The target was a cytochrome c from Bacteroidota, possibly a single domain of the protein.

Target sequence: MKKVVVIFLVLSTYCAVAQTPKVLDGKGVYTQYCLPCHQEDGTGVPNLNPPLRKSDWVNGDRNRLIKVILEGLDEEIEVNGETYNRVMAAHSFLTDKQVADVLTYIRSNFGNTSDAIKEEEVKALRKKKP

Starting nanobody (VHH), numbered sequentially along the chain: QVQLVESGGGMVQPGGSLRLSCAASGFAIDDYDAHWVRRAPGKGPEWVSTIKGDSGSTSYADSVEGRFTISRDNAKNTLYLQMNSLKPEDTALYYCAKDVKLPGEPEQRYWGQGTQVTVSS

Co-folded model of the target and the binder:
């Protein structure tokens, strides 16, 4: 009984490991929040939702792309020479890592070969934390 | 639970008519926009028509304008596509899609399973 106090202090030290909630990876975020409009193959729906497949926007300006996810899109744009004017809702509830991971997934799939988006880039552009 | 069920597809001769239905549950059909989208064999999705939730205004792809009419019955929570003067090129699997904003979530699109339309002589 005299050694129980020492064991308890050691166990308290090891209990500092934080449990994290389950976090979707880039493909998981895409499947849940992007796929319903942009489709499983990233083609979008012509005249309704733009393609992500070989997209000049996806492979274009990194900061613009991050802001589209964080702030949404409510203006007329041109993607691969075709005009789109449908609202895309903001996804600011996604963490900086989730935004980086989904954009990295998109930029390396659907016939795209652009480099990864880093969490720090998203953090730098986010105006409000979730 | 959000659910969309299409019906009314079938085989019809060129020049014929069909009326597609999309029964909605778990949300109101007149909140946010609703769409018809089709997939011809071996092809990607093609937008057909939209009815806007707020205004009820309608829009159509050039290939169907003047022949197809989108409508809804809010009391039955059902979306319709009246298809007249059907052509072999209209042969496709027709999906309804509905934009929905659930509490605490962004606006998202839900899809039905599709109903087959075949226009053949």
């Amino acid at each position: 009984m005299k050694k129980v106090v020492v064991i308890f202090l050691v166990l308290s030290t090891y209990c500092a490991v934080a449990q994290t909630p389950k976090v979707l990876d880039g493909k998981g975020v895409y499947t849940q929040y992007c796929l319903p409009c942009h489709q499983e193959d990233g083609t979008g729906v012509p005249n309704l939702n733009p393609p992500l497949r070989k997209s000049d926007w996806v492979n274009g300006d990194r900061n613009r792309l991050i802001k589209v996810i964080l702030e949404g899109l409510d203006e007329e744009i041109e993607v691969n020479g075709e005009t789109y004017n449908r609202v895309m809702a903001a996804h600011s509830f996604l963490t900086d890592k989730q935004v980086a991971d989904v954009l990295t997934y998109i930029r390396s799939n659907f016939g795209n070969t652009s480099d990864a988006i880093k969490e720090e880039e998203v953090k730098a552009l986010r105006k409000k934390k979730p | 639970q959000v659910q969309l069920v299409e019906s009314g597809g079938g085989m019809v001769q060129p020049g014929g008519s069909l009326r597609l239905s999309c029964a909605a549950s778990g949300f109101a059909i007149d909140d946010y926009d609703a769409h018809w989208v089709r997939r011809a064999p071996g092809k990607g999705p093609e937008w057909v028509s939209t009815i806007k939730g707020d205004s009820g205004s309608t829009s159509y792809a050039d290939s169907v304008e003047g022949r197809f009419t989108i409508s809804r019955d809010n009391a039955k929570n059902t979306l319709y596509l009246q298809m007249n003067s059907l052509k072999p090129e209209d042969t496709a699997l027709y999906y309804c899609a509905k934009d929905v904003k659930l509490p605490g979530e962004p606006e998202q699109r839900y899809w039905g399973q599709g109903t087959q339309v075949t226009v053949s002589s």

All structures and binding effects described here came from computation, and none was measured.

The first candidate carried D99Y in CDR3 and was a poorer predicted binder than the starting design, which remained the reference. The binder's Asp99 had formed a salt bridge with target Arg86. Tyrosine removed that negative charge and added a bulky ring, and the variant could not be placed on the target with confidence. Loss of the charge pair was a plausible cause, at least with the rest of the starting sequence around it.

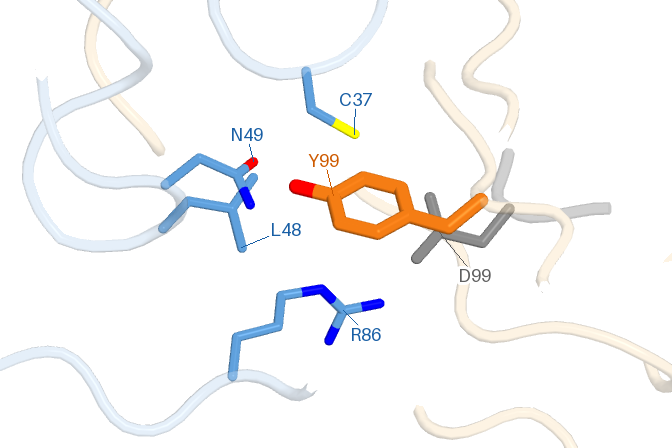
D99Y laid onto the earlier design's pose, with the old side chain in gray, the new one in orange, and target Cys37, Leu48, Asn49 and Arg86 in blue. Only one of the repeated predictions is pictured each time, with dashes for its possible hydrogen bonds; the discussion ignores those that don't recur across predictions.

D33R/E107R/R109G also gave a poorer predicted binder and was dropped. In the reference, Asp33 of CDR1 made its own salt bridge with target Arg86, while Glu107 of CDR3 grazed target Arg86 and Ala89. The binder's Arg109 lay against target Pro36, Cys37 and Leu48 and hydrogen-bonded to Asn49. No reliable pose emerged after the swaps. Two new arginines near target Arg86 may have been repelled, and glycine left no side chain to pack at position 109, but these effects could not be separated.

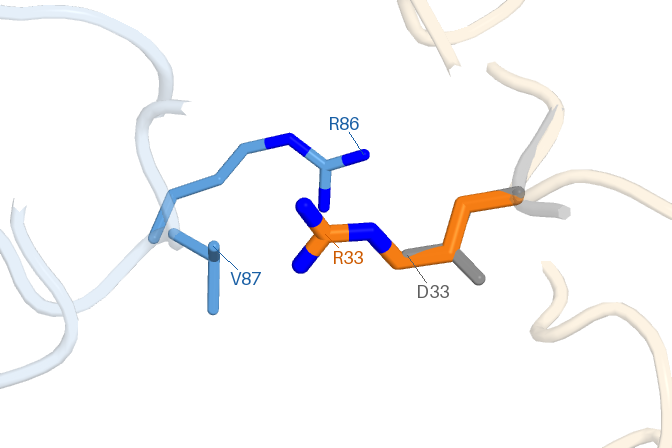
D33R superimposed on the earlier pose, with target Arg86 and Val87.

With H35K/E105Y/E107L, the nanobody was again a poorer predicted binder than the start. His35 of CDR1 had rested against target Leu48. In CDR3, Glu105 had no lasting contact, and Glu107 only brushed the target. The candidate had no dependable binding geometry. A flexible, charged lysine may have suited the leucine less well than a flat histidine ring did, although the loss of two acidic side chains could also have mattered.

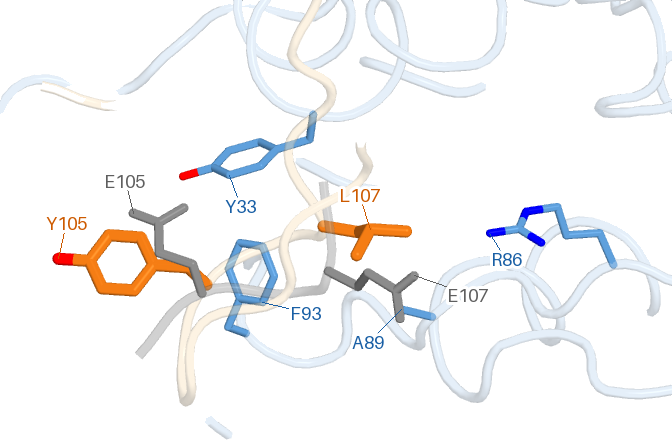
E105Y and E107L overlaid on the earlier pose, with target Tyr33, Arg86, Ala89 and Phe93.

The candidate D31K/A34S/R109M was a better predicted binder and became the reference. Neither CDR1 position, 31 or 34, held a steady target contact before or after. The binder's Arg109 had packed and hydrogen-bonded against the target, but it had also put a positive charge close to target Arg86. Met109 only skimmed the same patch of Pro36, Cys37, Leu48, Asn49 and Arg86, and the salt bridge from binder Asp33 was lost as well. An improvement despite lighter contact suggested that relief of charge repulsion outweighed those losses. The methionine was never introduced alone, however, so the credit belonged to the three swaps together.

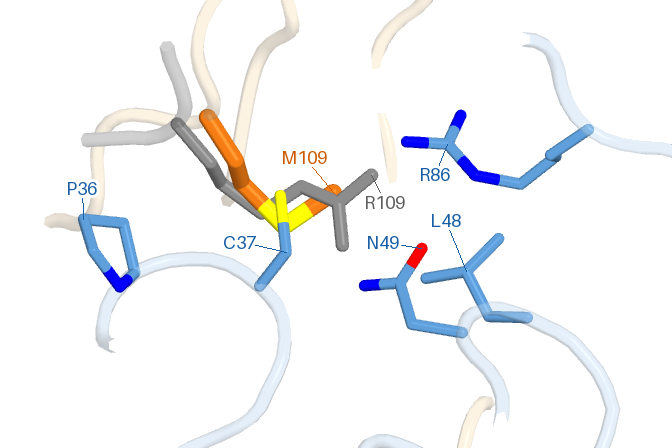
R109M with target Pro36, Cys37, Leu48, Asn49 and Arg86.

On this background, E105F made neither a better nor a poorer predicted binder, and the swap was not kept. The binder's Glu105 had been in marginal contact with target Tyr33, and Phe105 found no steady partner. Two aromatic rings can pack well together, but no such pairing appeared here, consistent with a position that contributed little to the interface.

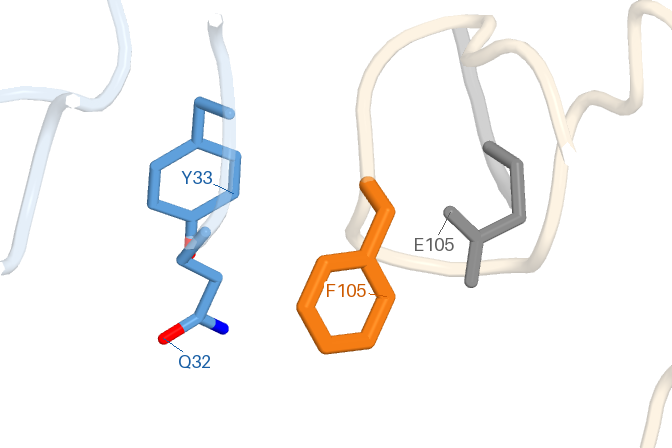
E105F with target Gln32 and Tyr33.

Combining D99H/P106I/M109E in CDR3 produced a far poorer predicted binder. The swaps removed the aspartate that paired with target Arg86, the proline that lay against target Phe93, and the methionine near target Pro36 and Cys37. Without a trustworthy pose, the new contacts were unknown. Glutamate at 109 might have seemed a natural partner for the target's arginine, but any such benefit failed to rescue the combination, and the reference was unchanged.

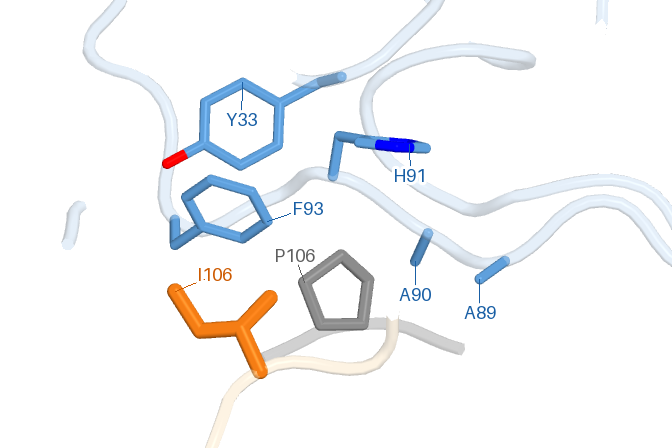
P106I placed on the earlier pose, with target Tyr33, Ala89, Ala90, His91 and Phe93.

Next came H35Q/E105V, a poorer predicted binder that was set aside. In the reference, the binder's His35 both contacted target Leu48 and hydrogen-bonded to target Arg86. Glutamine can also form hydrogen bonds, but it lacks the ring, and the variant's placement was uncertain. Because the binder's peripheral position 105 had already tolerated phenylalanine, suspicion fell mainly on the loss of histidine, though valine could have disturbed CDR3 in its own way.

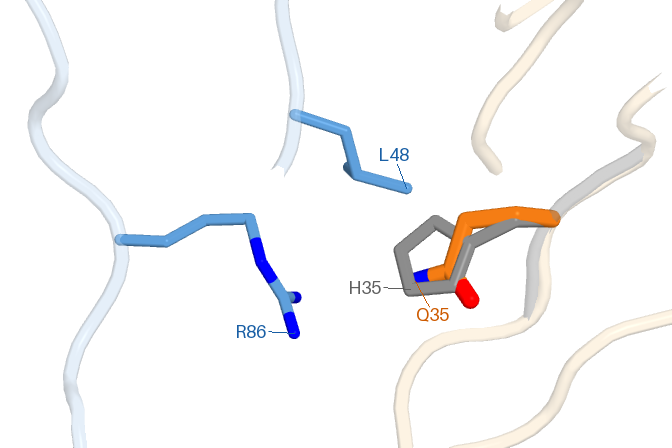
H35Q laid onto the earlier pose, with target Leu48 and Arg86.

The single swap E107M yielded a better predicted binder and was carried forward. Both the old glutamate and the new methionine made only glancing contact with target Ala89, so the contacts at this position did not explain the gain. An uncharged, nonpolar side chain may simply have been easier to accommodate beside an alanine. In this new reference, binder Pro106 lay against target Tyr33, His91 and Phe93, binder Gln108 hydrogen-bonded to the backbone of target Gln32, and binder Met109 rested on target Pro36.

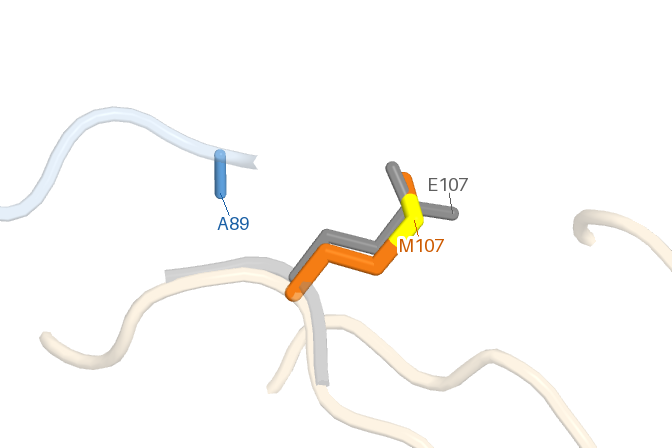
E107M with target Ala89.

P106L/Q108F/M109I turned that reference into a much poorer predicted binder and was discarded. All three new CDR3 residues were hydrophobic, yet no convincing complex formed in the prediction. Leucine lacked the backbone constraint of the proline that had sat among the target's aromatic rings, and phenylalanine had no polar group to offer the backbone of target Gln32. Isoleucine was shorter and more branched than the methionine on target Pro36. Any of these could have contributed.

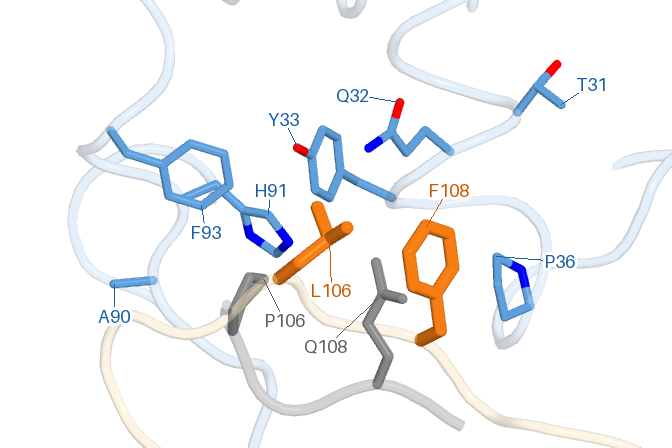
P106L and Q108F superimposed on the earlier pose, with target residues including Gln32, Tyr33, Pro36, His91 and Phe93.

A far poorer predicted binder also came from P106G/M109L, leaving the reference as it was. The binder retained Gln108 this time, but still could not be positioned reliably. Glycine gave up the ring that had met target Tyr33, His91 and Phe93, and probably loosened the loop. Leucine kept position 109 nonpolar while changing the shape presented to target Pro36. The proline swap was chemically the more drastic, although the pair did not establish which did the damage.

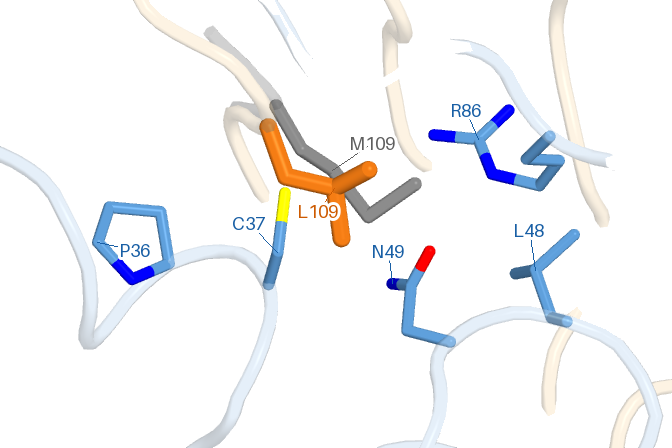
M109L overlaid on the earlier pose, with target Pro36, Cys37, Leu48, Asn49 and Arg86.

Q108G alone made a far poorer predicted binder and was not retained. The hydrogen bond to the backbone of target Gln32 disappeared, Gly108 held no steady contact, and the nanobody shifted on the target. Binder Pro45, Val100 and Pro103 picked up contacts with target Gln39, Val87 and Asp74, respectively. Meanwhile, binder His35 lost its hydrogen bond to target Arg86, and binder Pro106 came away from target Tyr33 and His91. Gln108 therefore appeared to hold CDR3 in register, through its hydrogen bond, through a backbone less flexible than glycine's, or both. The new contacts evidently did not compensate.

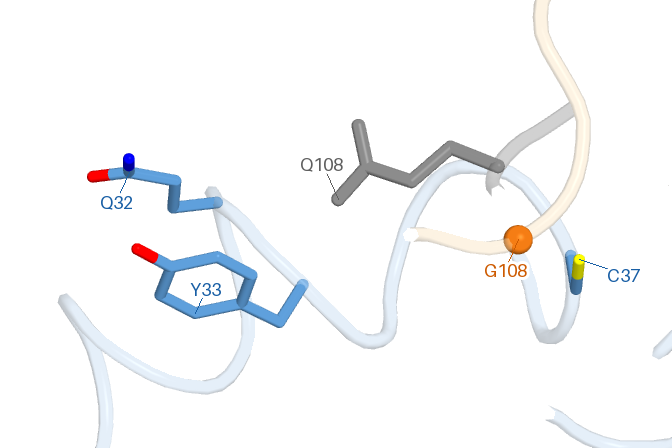
Q108G with target Gln32, Tyr33 and Cys37.

The D99T/P106T candidate was a much poorer predicted binder than the reference, which stayed in place. Threonine could reproduce neither the salt bridge from binder Asp99 to target Arg86 nor the rigid ring that binder Pro106 presented to the target's aromatic patch. No well-defined pose was obtained. Every candidate that replaced Pro106 had fared badly, which suggested a need for proline, but each had carried other swaps too.

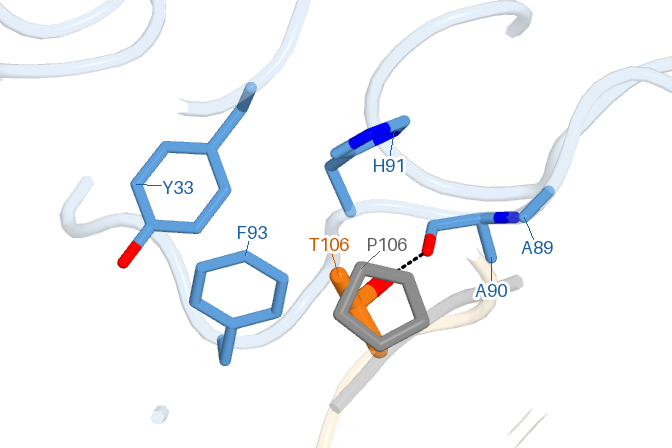
P106T with target Tyr33, Ala89, Ala90, His91 and Phe93.

Q108F/M109A likewise resulted in a far poorer predicted binder and was dropped. Its binding mode was unresolved, so the explanation rested on what had been removed. Phenylalanine could not replace glutamine as a hydrogen-bonding partner for the backbone of target Gln32, and alanine was probably too short to cover target Pro36 as methionine had. Given the result of Q108G, losing the glutamine might have been enough.

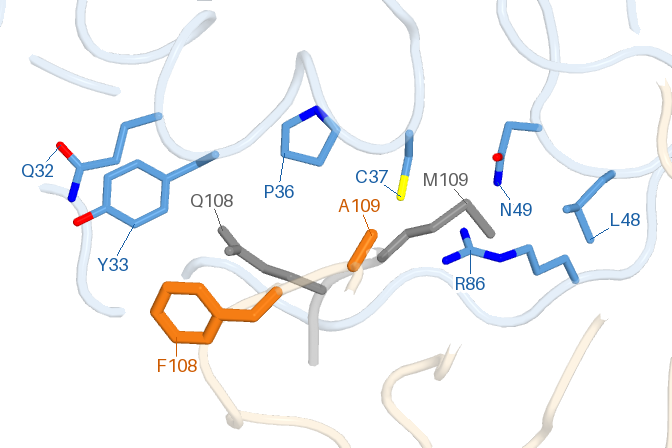
M109A and Q108F with target residues including Gln32, Tyr33, Pro36 and Cys37.

At the same two positions, Q108D/M109W gave another far poorer predicted binder, and neither swap was kept. Aspartate is polar, but it is shorter than glutamine and has no side-chain hydrogen-bond donor, making it an unlikely substitute at the backbone of target Gln32. Tryptophan may have been too large and rigid for the space by target Pro36. With no credible pose for the candidate, both explanations remained inferences.

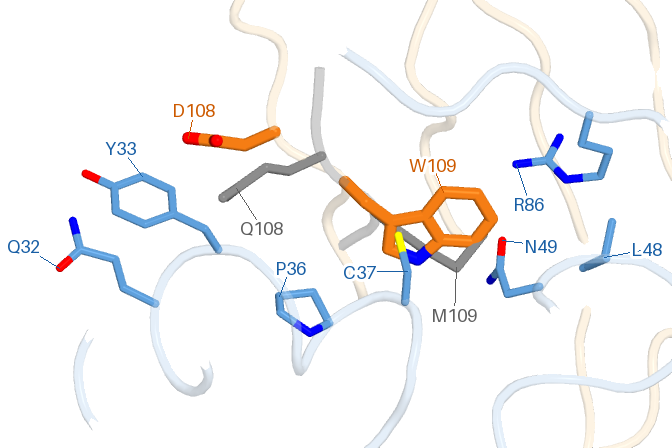
M109W and Q108D with target residues including Gln32, Pro36, Cys37 and Arg86.

The pair Y32G/D99Y produced a better predicted binder, which became the reference. Binder position 32, in CDR1, had no steady target contact as either tyrosine or glycine. At binder position 99, the salt bridge with target Arg86 gave way to a hydrogen bond from tyrosine to the backbone of target Ala89, and binder Met107 settled against that same alanine. In exchange, binder His35 lost its hydrogen bond to target Arg86, and binder Pro106 and Trp111 lost their packing against target His91 and Val45, respectively.

The same D99Y swap had been unfavorable in the starting design, so its effect seemed to depend on its surroundings. Removing the binder's Tyr32 might have made room for the new ring or let the loops adjust. Alternatively, swaps already adopted, such as the two CDR3 methionines, might have prepared the site. No candidate distinguished these possibilities or tested Y32G alone.

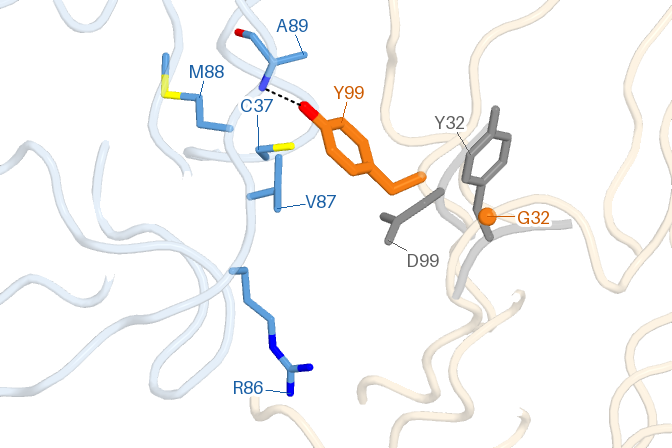
D99Y and Y32G with target Cys37, Arg86, Val87, Met88 and Ala89.

Introducing K101E in CDR3 made a far poorer predicted binder, so the lysine stayed. Binder Lys101 had no persistent contact with the target, yet the glutamate variant could not be confidently placed. Direct contacts did not account for this. Reversing the charge may have altered the conformation of the loop or its longer-range electrostatics.

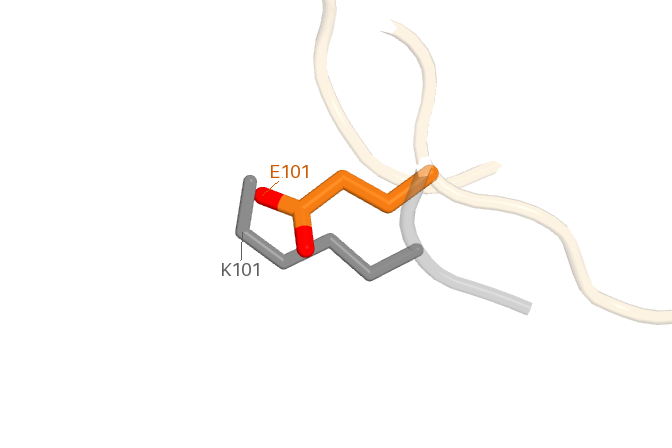
K101E laid onto the earlier pose, with no target residue close enough to be drawn.

The best design overall carried D31K/Y32G/A34S/D99Y/E107M/R109M. It was a far better predicted binder than the start, and its interface was modelled with moderate confidence.

Final sequence: QVQLVESGGGMVQPGGSLRLSCAASGFAIDKGDSHWVRRAPGKGPEWVSTIKGDSGSTSYADSVEGRFTISRDNAKNTLYLQMNSLKPEDTALYYCAKYVKLPGEPMQMYWGQGTQVTVSS

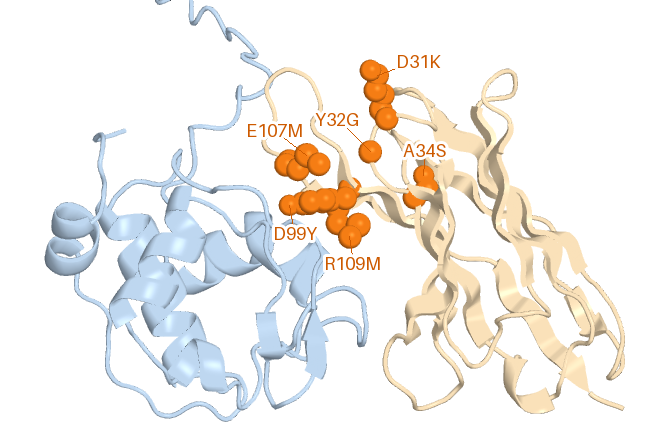
The whole final complex, with the target in pale blue, the binder in pale orange and the side chains that differ from the start as orange spheres.

Against this target, the predictions favored a CDR3 that combined nonpolar packing with hydrogen bonds to the target's backbone. The clearest case was glutamine at binder position 108, which bonded to the backbone of target Gln32 and lay against target Pro36. Around it, the preferred binder residues were a rigid proline at 106, against target Tyr33 and Phe93, and flexible, uncharged methionines at 107, against target Ala89, and at 109, against target Pro36 and Cys37. The evidence for positions 106 and 109 came only from combined swaps. Tyrosine at binder position 99 reached the backbone of target Ala89, but was favored only alongside Gly32 and the earlier changes.

The rest of the modelled interface came from binder His35 on target Leu48 and from framework residues that were never varied. Binder Val37 and Pro45 met target Val45, with the proline also reaching target Gln39. Binder Trp47 covered target Asn47 and Leu48, and binder Trp111 hydrogen-bonded to the backbone of target Pro36. Salt bridges to target Arg86 were dispensable in the best design, and an aromatic ring at binder position 105 added nothing. The predictions argued against replacing the binder's Gln108 or making its Lys101 acidic and, less directly, against disturbing its Pro106, Met109 or His35 or placing positive charge beside target Arg86.